Interviewer: Which surface of the target does this nanobody cover?

Designer: A mostly helical face of a heavy-metal-associated domain-containing protein from Pseudonocardia. The structures and binding outcomes here are computed predictions, and none has been measured.

Interviewer: Numbering runs sequentially along each chain. The target is: MRTMESRPAFGIVRTELAVVGMNCTSCARHVETALVTLGDVTADVDIVSATAAVTHPATLPVADLVAAIEDAGYVVVGEGAGALGAALPEAG

The starting nanobody is: EVKLVESGGGLVQPGGSLRLSCAASGSTFSIYVMGWYRQTPGKQRDLVADIDDDGDTFYGDSVKGRFTISRDNTKNTVYLQMNSLKPEDTAVYYCYGVTTEKTAYWGQGTQVTVSS

Backbone model:
Amino acid sequence: MRTMESRPAFGIVRTELAVVGMNCTSCARHVETALVTLGDVTADVDIVSATAAVTHPATLPVADLVAAIEDAGYVVVGEGAGALGAALPEAG
Amino acid sequence: EVKLVESGGGLVQPGGSLRLSCAASGSTFSIYVMGWYRQTPGKQRDLVADIDDDGDTFYGDSVKGRFTISRDNTKNTVYLQMNSLKPEDTAVYYCYGVTTEKTAYWGQGTQVTVSS
């Protein structure tokens, strides 16, 4: 059942990031490891679509996700554009 | 569960070398990635290197060509050979491991100081 509000239900949010530079078969592992080591983070990294779908606590800022990916040598070129945190569509 | 014990830190002159070790307690088959991050007070962590269970290595840009990571699966141990050390390499080095269930474990850190 969708709520009237866009707030996360339990403080867990999903952020979708567009990531460039993943030009190898091991690149998904590099990005995933960088994210998982932040703690309480899971990630689904798709080289074909050049995206990282990250499930994380609302208390962990998106800026920290971006910094982890960029520390690993990749570039985040978009965030949040196609994904809302844990919120479901309002009109649903 | 996984426990990580680091060793090998210390004080070294610029241009010198140091070898870090990190031993994991538990099954090697449950530990997919082992490696190091480093952190200087007040700064974001900096990826140093990691290696997966197939031997795929990954290095931070600032250490490529100077550091070499390796893994001995019979001892559940990862090694970091640090050559051509610079003052900028001064940091606490934290060993980490990621299990096949995608859980990260951290060591307590070992200080590396590169100073004249």

How do they meet?

Designer: The binder's Asp50, Asp52 and Asp56 form salt bridges with target Arg29. Its framework and CDR3 cover the target's Glu32 to Leu38 stretch, while its Phe58 lies against target His30, Ala72 and Tyr74.

Interviewer: What about isoleucine in place of Tyr32 in CDR1, with valine in place of Phe58 in CDR2?

Designer: The pair is predicted to impair binding. Ile32 still meets target Arg29, but the smaller Val58 misses target Tyr74. Binder Asp50 and Asp56 lose their bridges to Arg29, though Asp53 gains one. Neither mutation can be blamed separately.

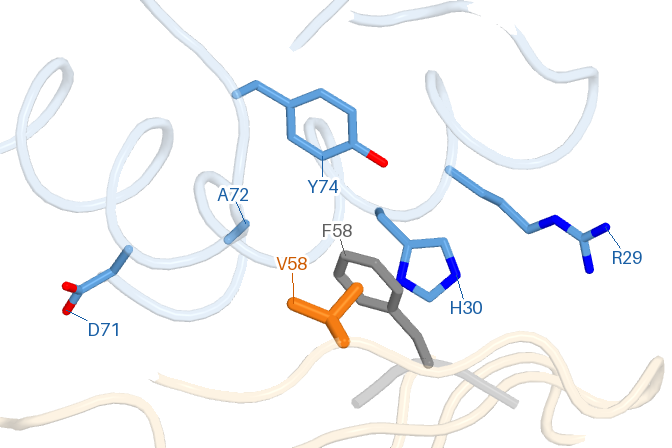
Valine in place of Phe58 near target His30, Ala72 and Tyr74, with the old side chain gray, the new orange and target residues blue. These views use one predicted model apiece and draw its polar contacts as dashes; some don't hold up in repeat predictions, and the text doesn't count them.

Interviewer: And phenylalanine in place of Tyr96, in CDR3?

Designer: That candidate is a poorer predicted binder. Without its hydroxyl, the ring still rests on target Thr33 and Thr37. Binder Tyr37 gains a hydrogen bond to Thr37 while Phe58 loses target Tyr74, so the contacts give no clear explanation.

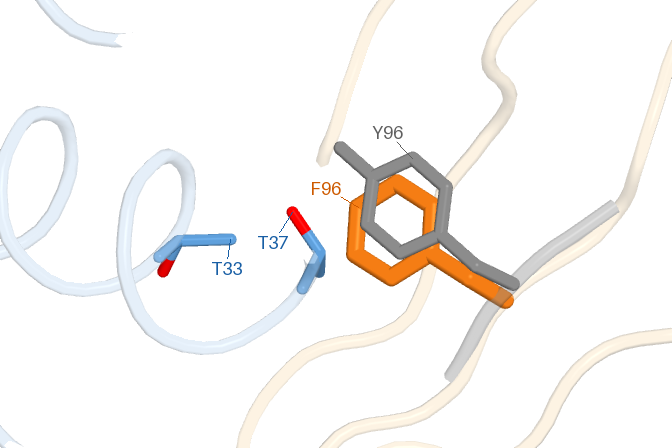
Phenylalanine in place of Tyr96, with target Thr33 and Thr37.

Interviewer: What does proline in place of Asp52 do in CDR2?

Designer: It is predicted to impair binding severely, and the complex cannot be modelled reliably. Asp52 lies against target Arg29 and pairs with its charge. Proline removes that acid and may also distort the loop.

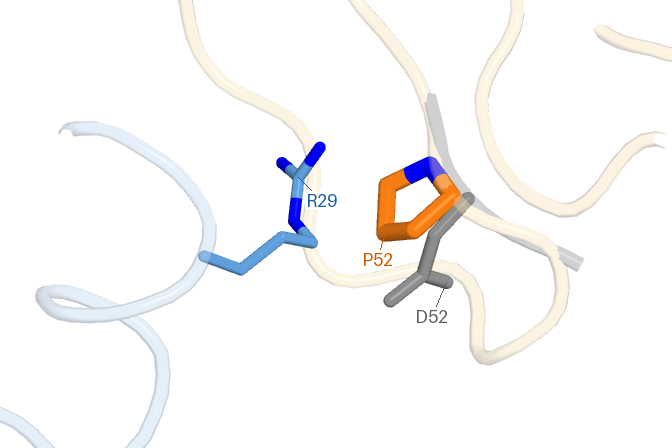
Proline in place of Asp52, laid onto the earlier pose, with target Arg29.

Interviewer: Leucine in place of Val33, in CDR1?

Designer: It is computed to be highly unfavorable. Val33 nestles against target Arg29, where a longer side chain may not fit, but the variant has no dependable pose to check.

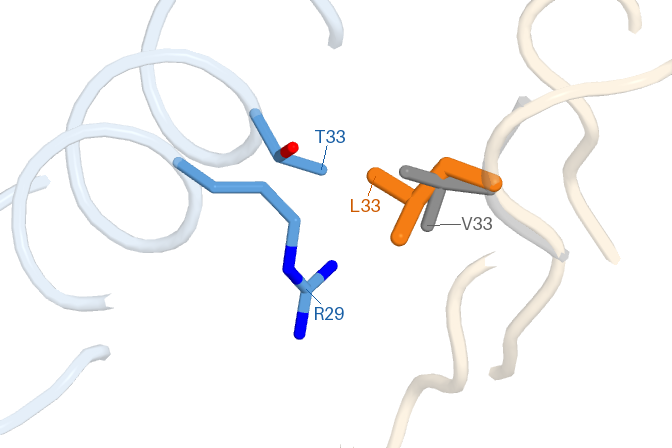
Leucine in place of Val33, laid onto the earlier pose, with target Arg29 and Thr33.

Interviewer: How does leucine in place of Asp56 fare in CDR2?

Designer: It gives a far poorer predicted binder, with an uncertain placement. Asp56 hydrogen-bonds to target Ser26 and His30 and forms a salt bridge with Arg29. A hydrocarbon side chain can do neither job.

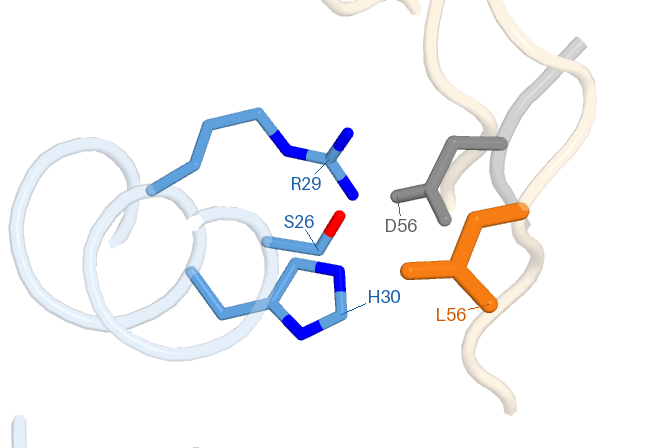
Leucine in place of Asp56, with target Ser26, Arg29 and His30.

Interviewer: And glycine in place of Val33?

Designer: This too is predicted to impair binding greatly, and no trustworthy pose emerges. Glycine removes the side chain that supports target Arg29. Taken with leucine, it suggests that size matters in both directions.

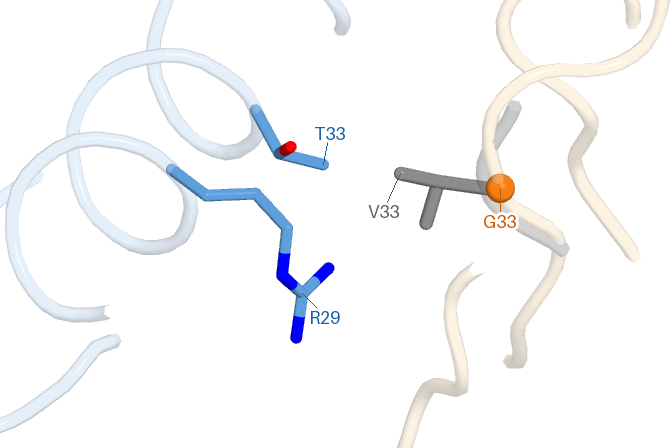
Glycine in place of Val33, laid onto the earlier pose, with target Arg29 and Thr33.

Interviewer: What about leucine in place of Phe58?

Designer: It is predicted to improve binding, and this candidate becomes the running best. Leu58 keeps target His30 and Ala72 while giving up Tyr74. That contact seems dispensable, and leucine may simply fit more comfortably.

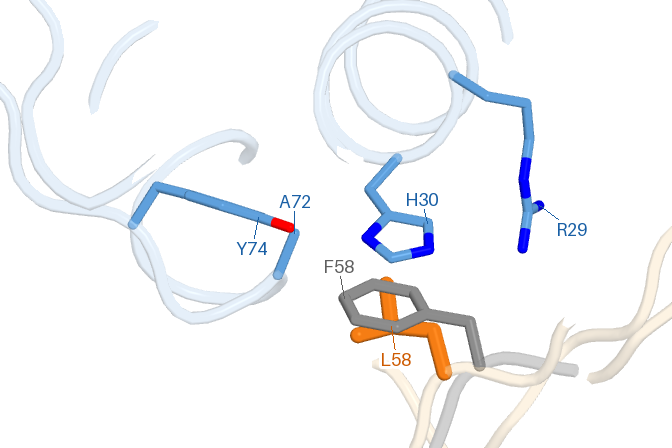
Leucine in place of Phe58, with target His30, Ala72 and Tyr74.

Interviewer: Then arginine in place of Leu58?

Designer: That is computed to be unfavorable. Arg58 keeps target His30 but loses Ala72, and it brings a positive charge near Arg29, probably causing repulsion. Binder Leu47 also loses its backbone hydrogen bond to target Asp71.

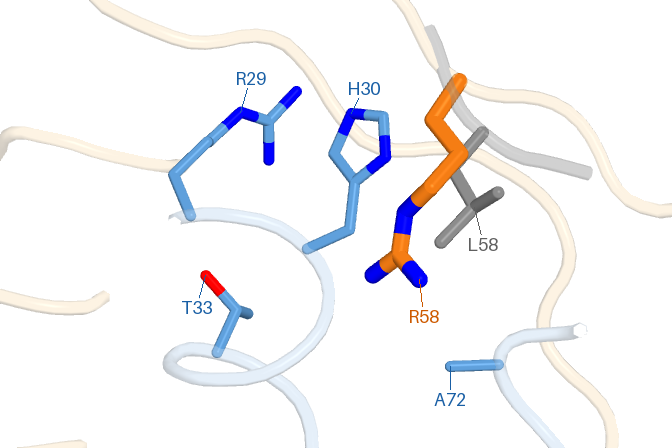
Arginine in place of Leu58, with target Arg29, His30 and Ala72.

Interviewer: What happens with leucine in place of Ala104, in CDR3?

Designer: The candidate is a much poorer predicted binder. Alanine's methyl group sits against target Thr37. Leucine may crowd the helix, although the modelled arrangement is too uncertain to show it.

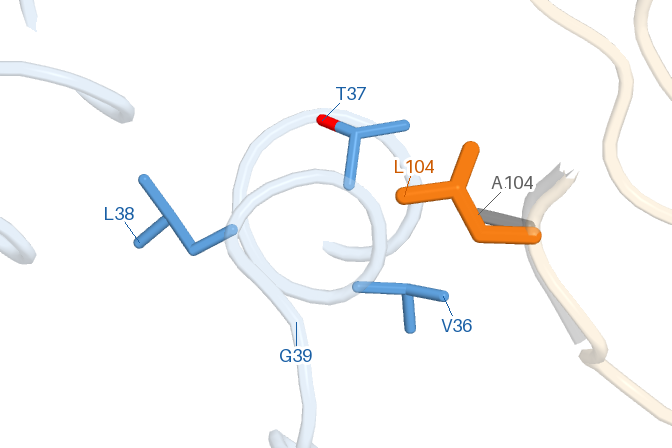
Leucine in place of Ala104, laid onto the earlier pose, with target Val36 and Thr37.

Interviewer: And glutamine in place of Tyr32?

Designer: The mutation is computed to be favorable, so Gln32 joins Leu58 in the running best. Tyrosine presses against target Arg29, whereas glutamine only grazes it. Less bulk might let Arg29 settle among the binder's aspartates, but the contacts don't establish that.

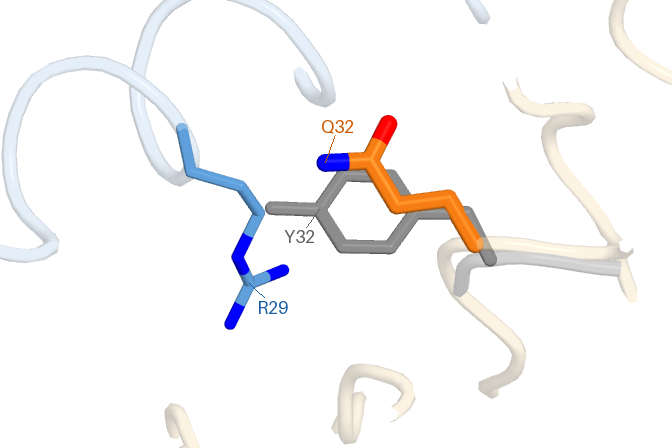
Glutamine in place of Tyr32, with target Arg29.

Interviewer: What about isoleucine in place of Val33, with aspartate in place of Glu101 in CDR3?

Designer: Together they are predicted to impair binding sharply, leaving no reliable pose. Val33 touches target Arg29, while Glu101 has no consistent target partner. Isoleucine's extra bulk is a plausible cause, given leucine's result, but this candidate doesn't isolate it.

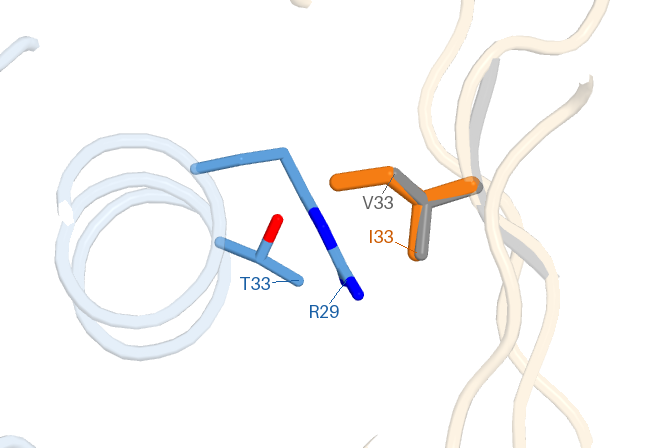
Isoleucine in place of Val33, laid onto the earlier pose, with target Arg29 and Thr33.

Interviewer: Glycine in place of Ala104?

Designer: It is computed to be strongly unfavorable, again without a credible pose. Glycine removes the methyl that meets target Thr37 and may loosen the backbone. Alanine appears to be the size this spot suits.

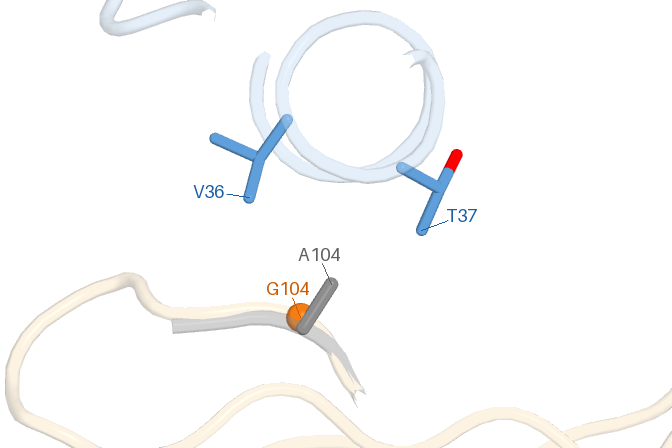
Glycine in place of Ala104, laid onto the earlier pose, with target Val36 and Thr37.

Interviewer: What does phenylalanine in place of Leu58 do, now that Gln32 is present?

Designer: Restoring the ring makes a far poorer predicted binder. Both side chains meet target His30 and Ala72, and binder Asp52 even gains contact with Arg29. The contacts don't explain the drop, though it agrees with the earlier preference for leucine.

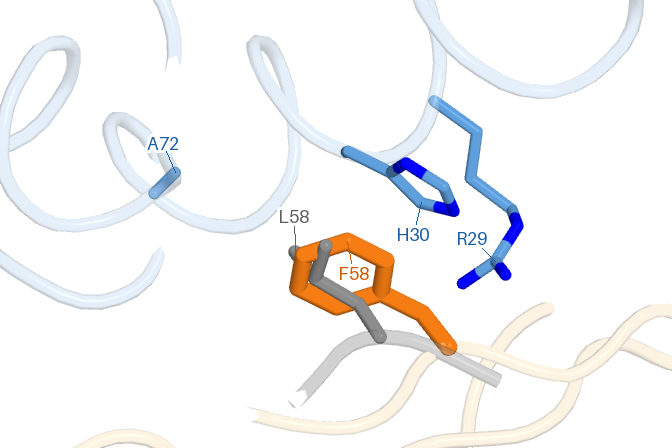
Phenylalanine in place of Leu58, with target Arg29, His30 and Ala72.

Interviewer: How about leucine in place of Tyr96 and proline in place of Lys102, both in CDR3?

Designer: The combination is predicted to impair binding heavily. Leu96 keeps target Thr37 but loses Thr33. Pro102 gives up the salt bridge to target Glu32 and only brushes Val36 and Thr42. The binder's framework Arg45 also loses its hydrogen bonds to target Ala34 and Thr37. Either mutation could be responsible.

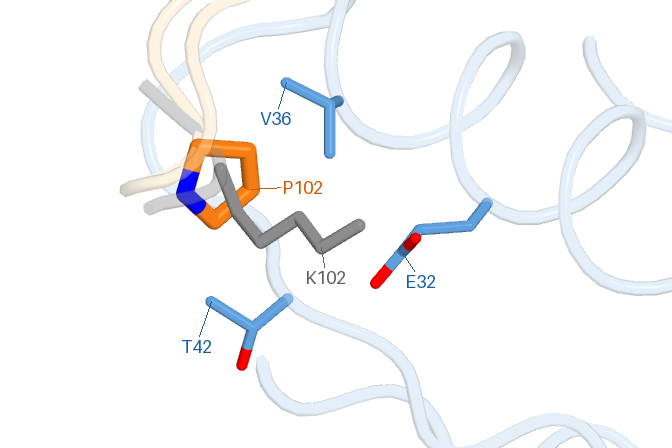
Proline in place of Lys102, with target Glu32, Val36 and Thr42.

Interviewer: And glutamate in place of Asp56?

Designer: Although the charge is unchanged, it is computed to be very unfavorable. Glu56 still touches target Ser26, but the hydrogen bonds to Ser26, Arg29 and His30 vanish, as does the salt bridge. One extra methylene probably carries the carboxylate out of position.

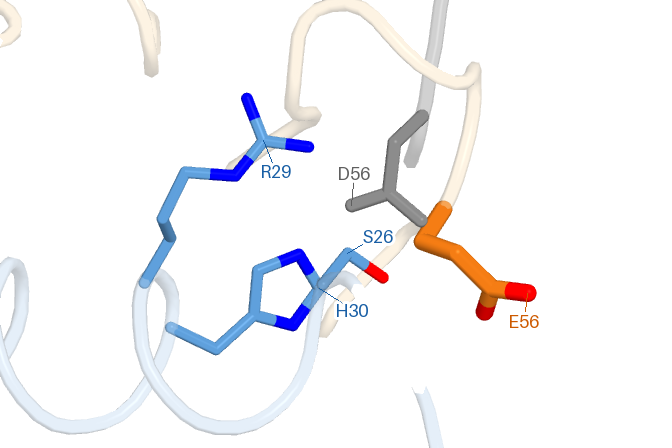
Glutamate in place of Asp56, with target Ser26, Arg29 and His30.

Interviewer: Isoleucine in place of Val98, in CDR3?

Designer: That candidate is a poorer predicted binder. Light contact with target Thr33, Val36 and Thr37 becomes firm, but binder Ala104 loses Thr37. The added bulk may hold its neighbor away from the helix.

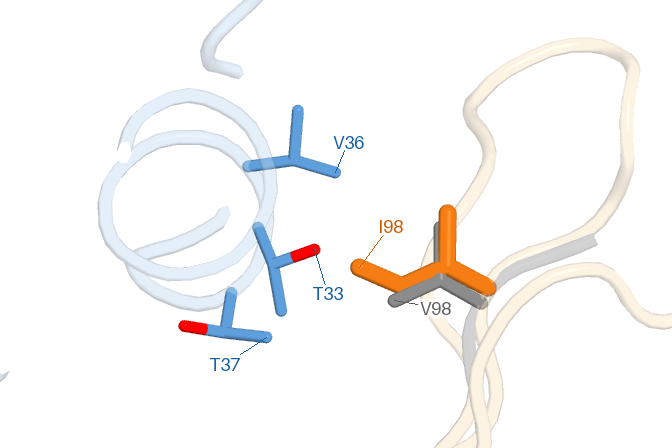
Isoleucine in place of Val98, with target Thr33, Val36 and Thr37.

Interviewer: What about glutamate in place of Tyr96?

Designer: It is predicted to impair binding drastically, and the binder's placement becomes unclear. The ring covering target Thr33 and Thr37 gives way to a charge, which is probably costly to bury against uncharged residues.

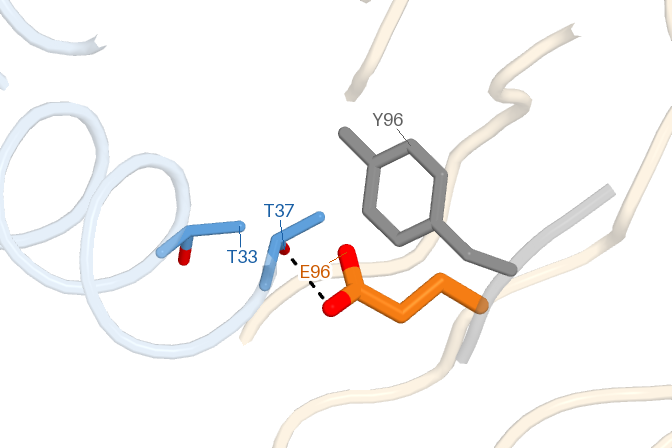
Glutamate in place of Tyr96, with target Thr33 and Thr37.

Interviewer: And histidine in place of Leu58, with phenylalanine in place of Tyr96?

Designer: This pair is predicted to improve binding and is carried forward. His58 keeps target His30 and Ala72 and adds a hydrogen bond to the Ala72 backbone, which leucine's side chain cannot make. Phe96 still covers target Thr33 and Thr37, and binder Asp52 gains contact with Arg29. The new bond is a tempting explanation, since Phe96 alone is computed to be unfavorable in the starting design, but histidine is never tried separately.

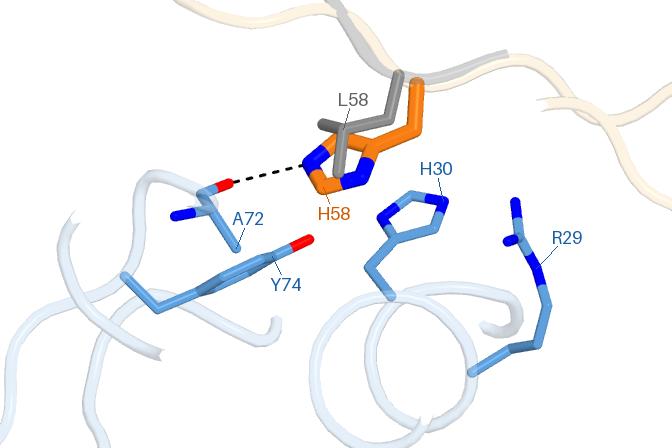
Histidine in place of Leu58, with target His30, Ala72 and Tyr74.

Interviewer: Which design is best overall?

Designer: The one carrying Gln32, His58 and Phe96. It is a far better predicted binder than the start, with a confidently modelled interface. Its sequence is: EVKLVESGGGLVQPGGSLRLSCAASGSTFSIQVMGWYRQTPGKQRDLVADIDDDGDTHYGDSVKGRFTISRDNTKNTVYLQMNSLKPEDTAVYYCFGVTTEKTAYWGQGTQVTVSS

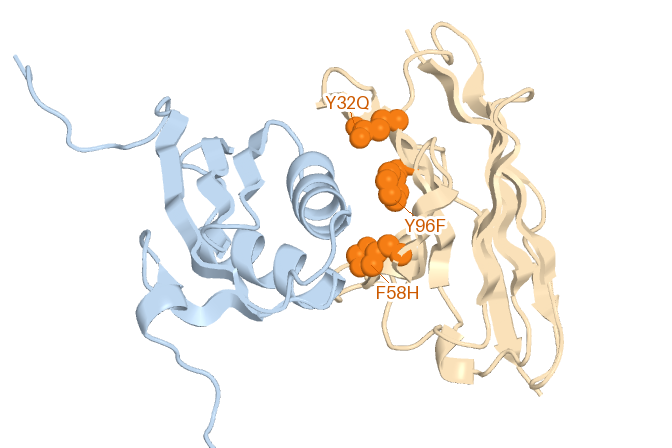
The final complex, with the target pale blue, the binder pale orange and side chains that differ from the start as orange spheres.

Interviewer: So what does this target want from a binder?

Designer: Around target Arg29, the predictions favor the binder's aspartates at 50, 52 and 56, with the short reach of Asp56 also serving target Ser26 and His30. Nearby, they favor valine at binder position 33 and glutamine over tyrosine at 32. Position 58 does best with a medium-sized side chain against target His30 and Ala72, perhaps one that can hydrogen-bond to the backbone.

Along target Thr33 to Thr37, they favor an aromatic ring at binder position 96, valine at 98 and alanine at 104. The best design also keeps framework Arg45, Tyr37 and Trp106 against target Thr37, and Lys102 paired with target Glu32.

They argue against resizing Val33 or Ala104, replacing Asp52 with proline, lengthening or neutralizing Asp56, burying an acid at 96, and putting a positive charge at 58, close to the target's Arg29.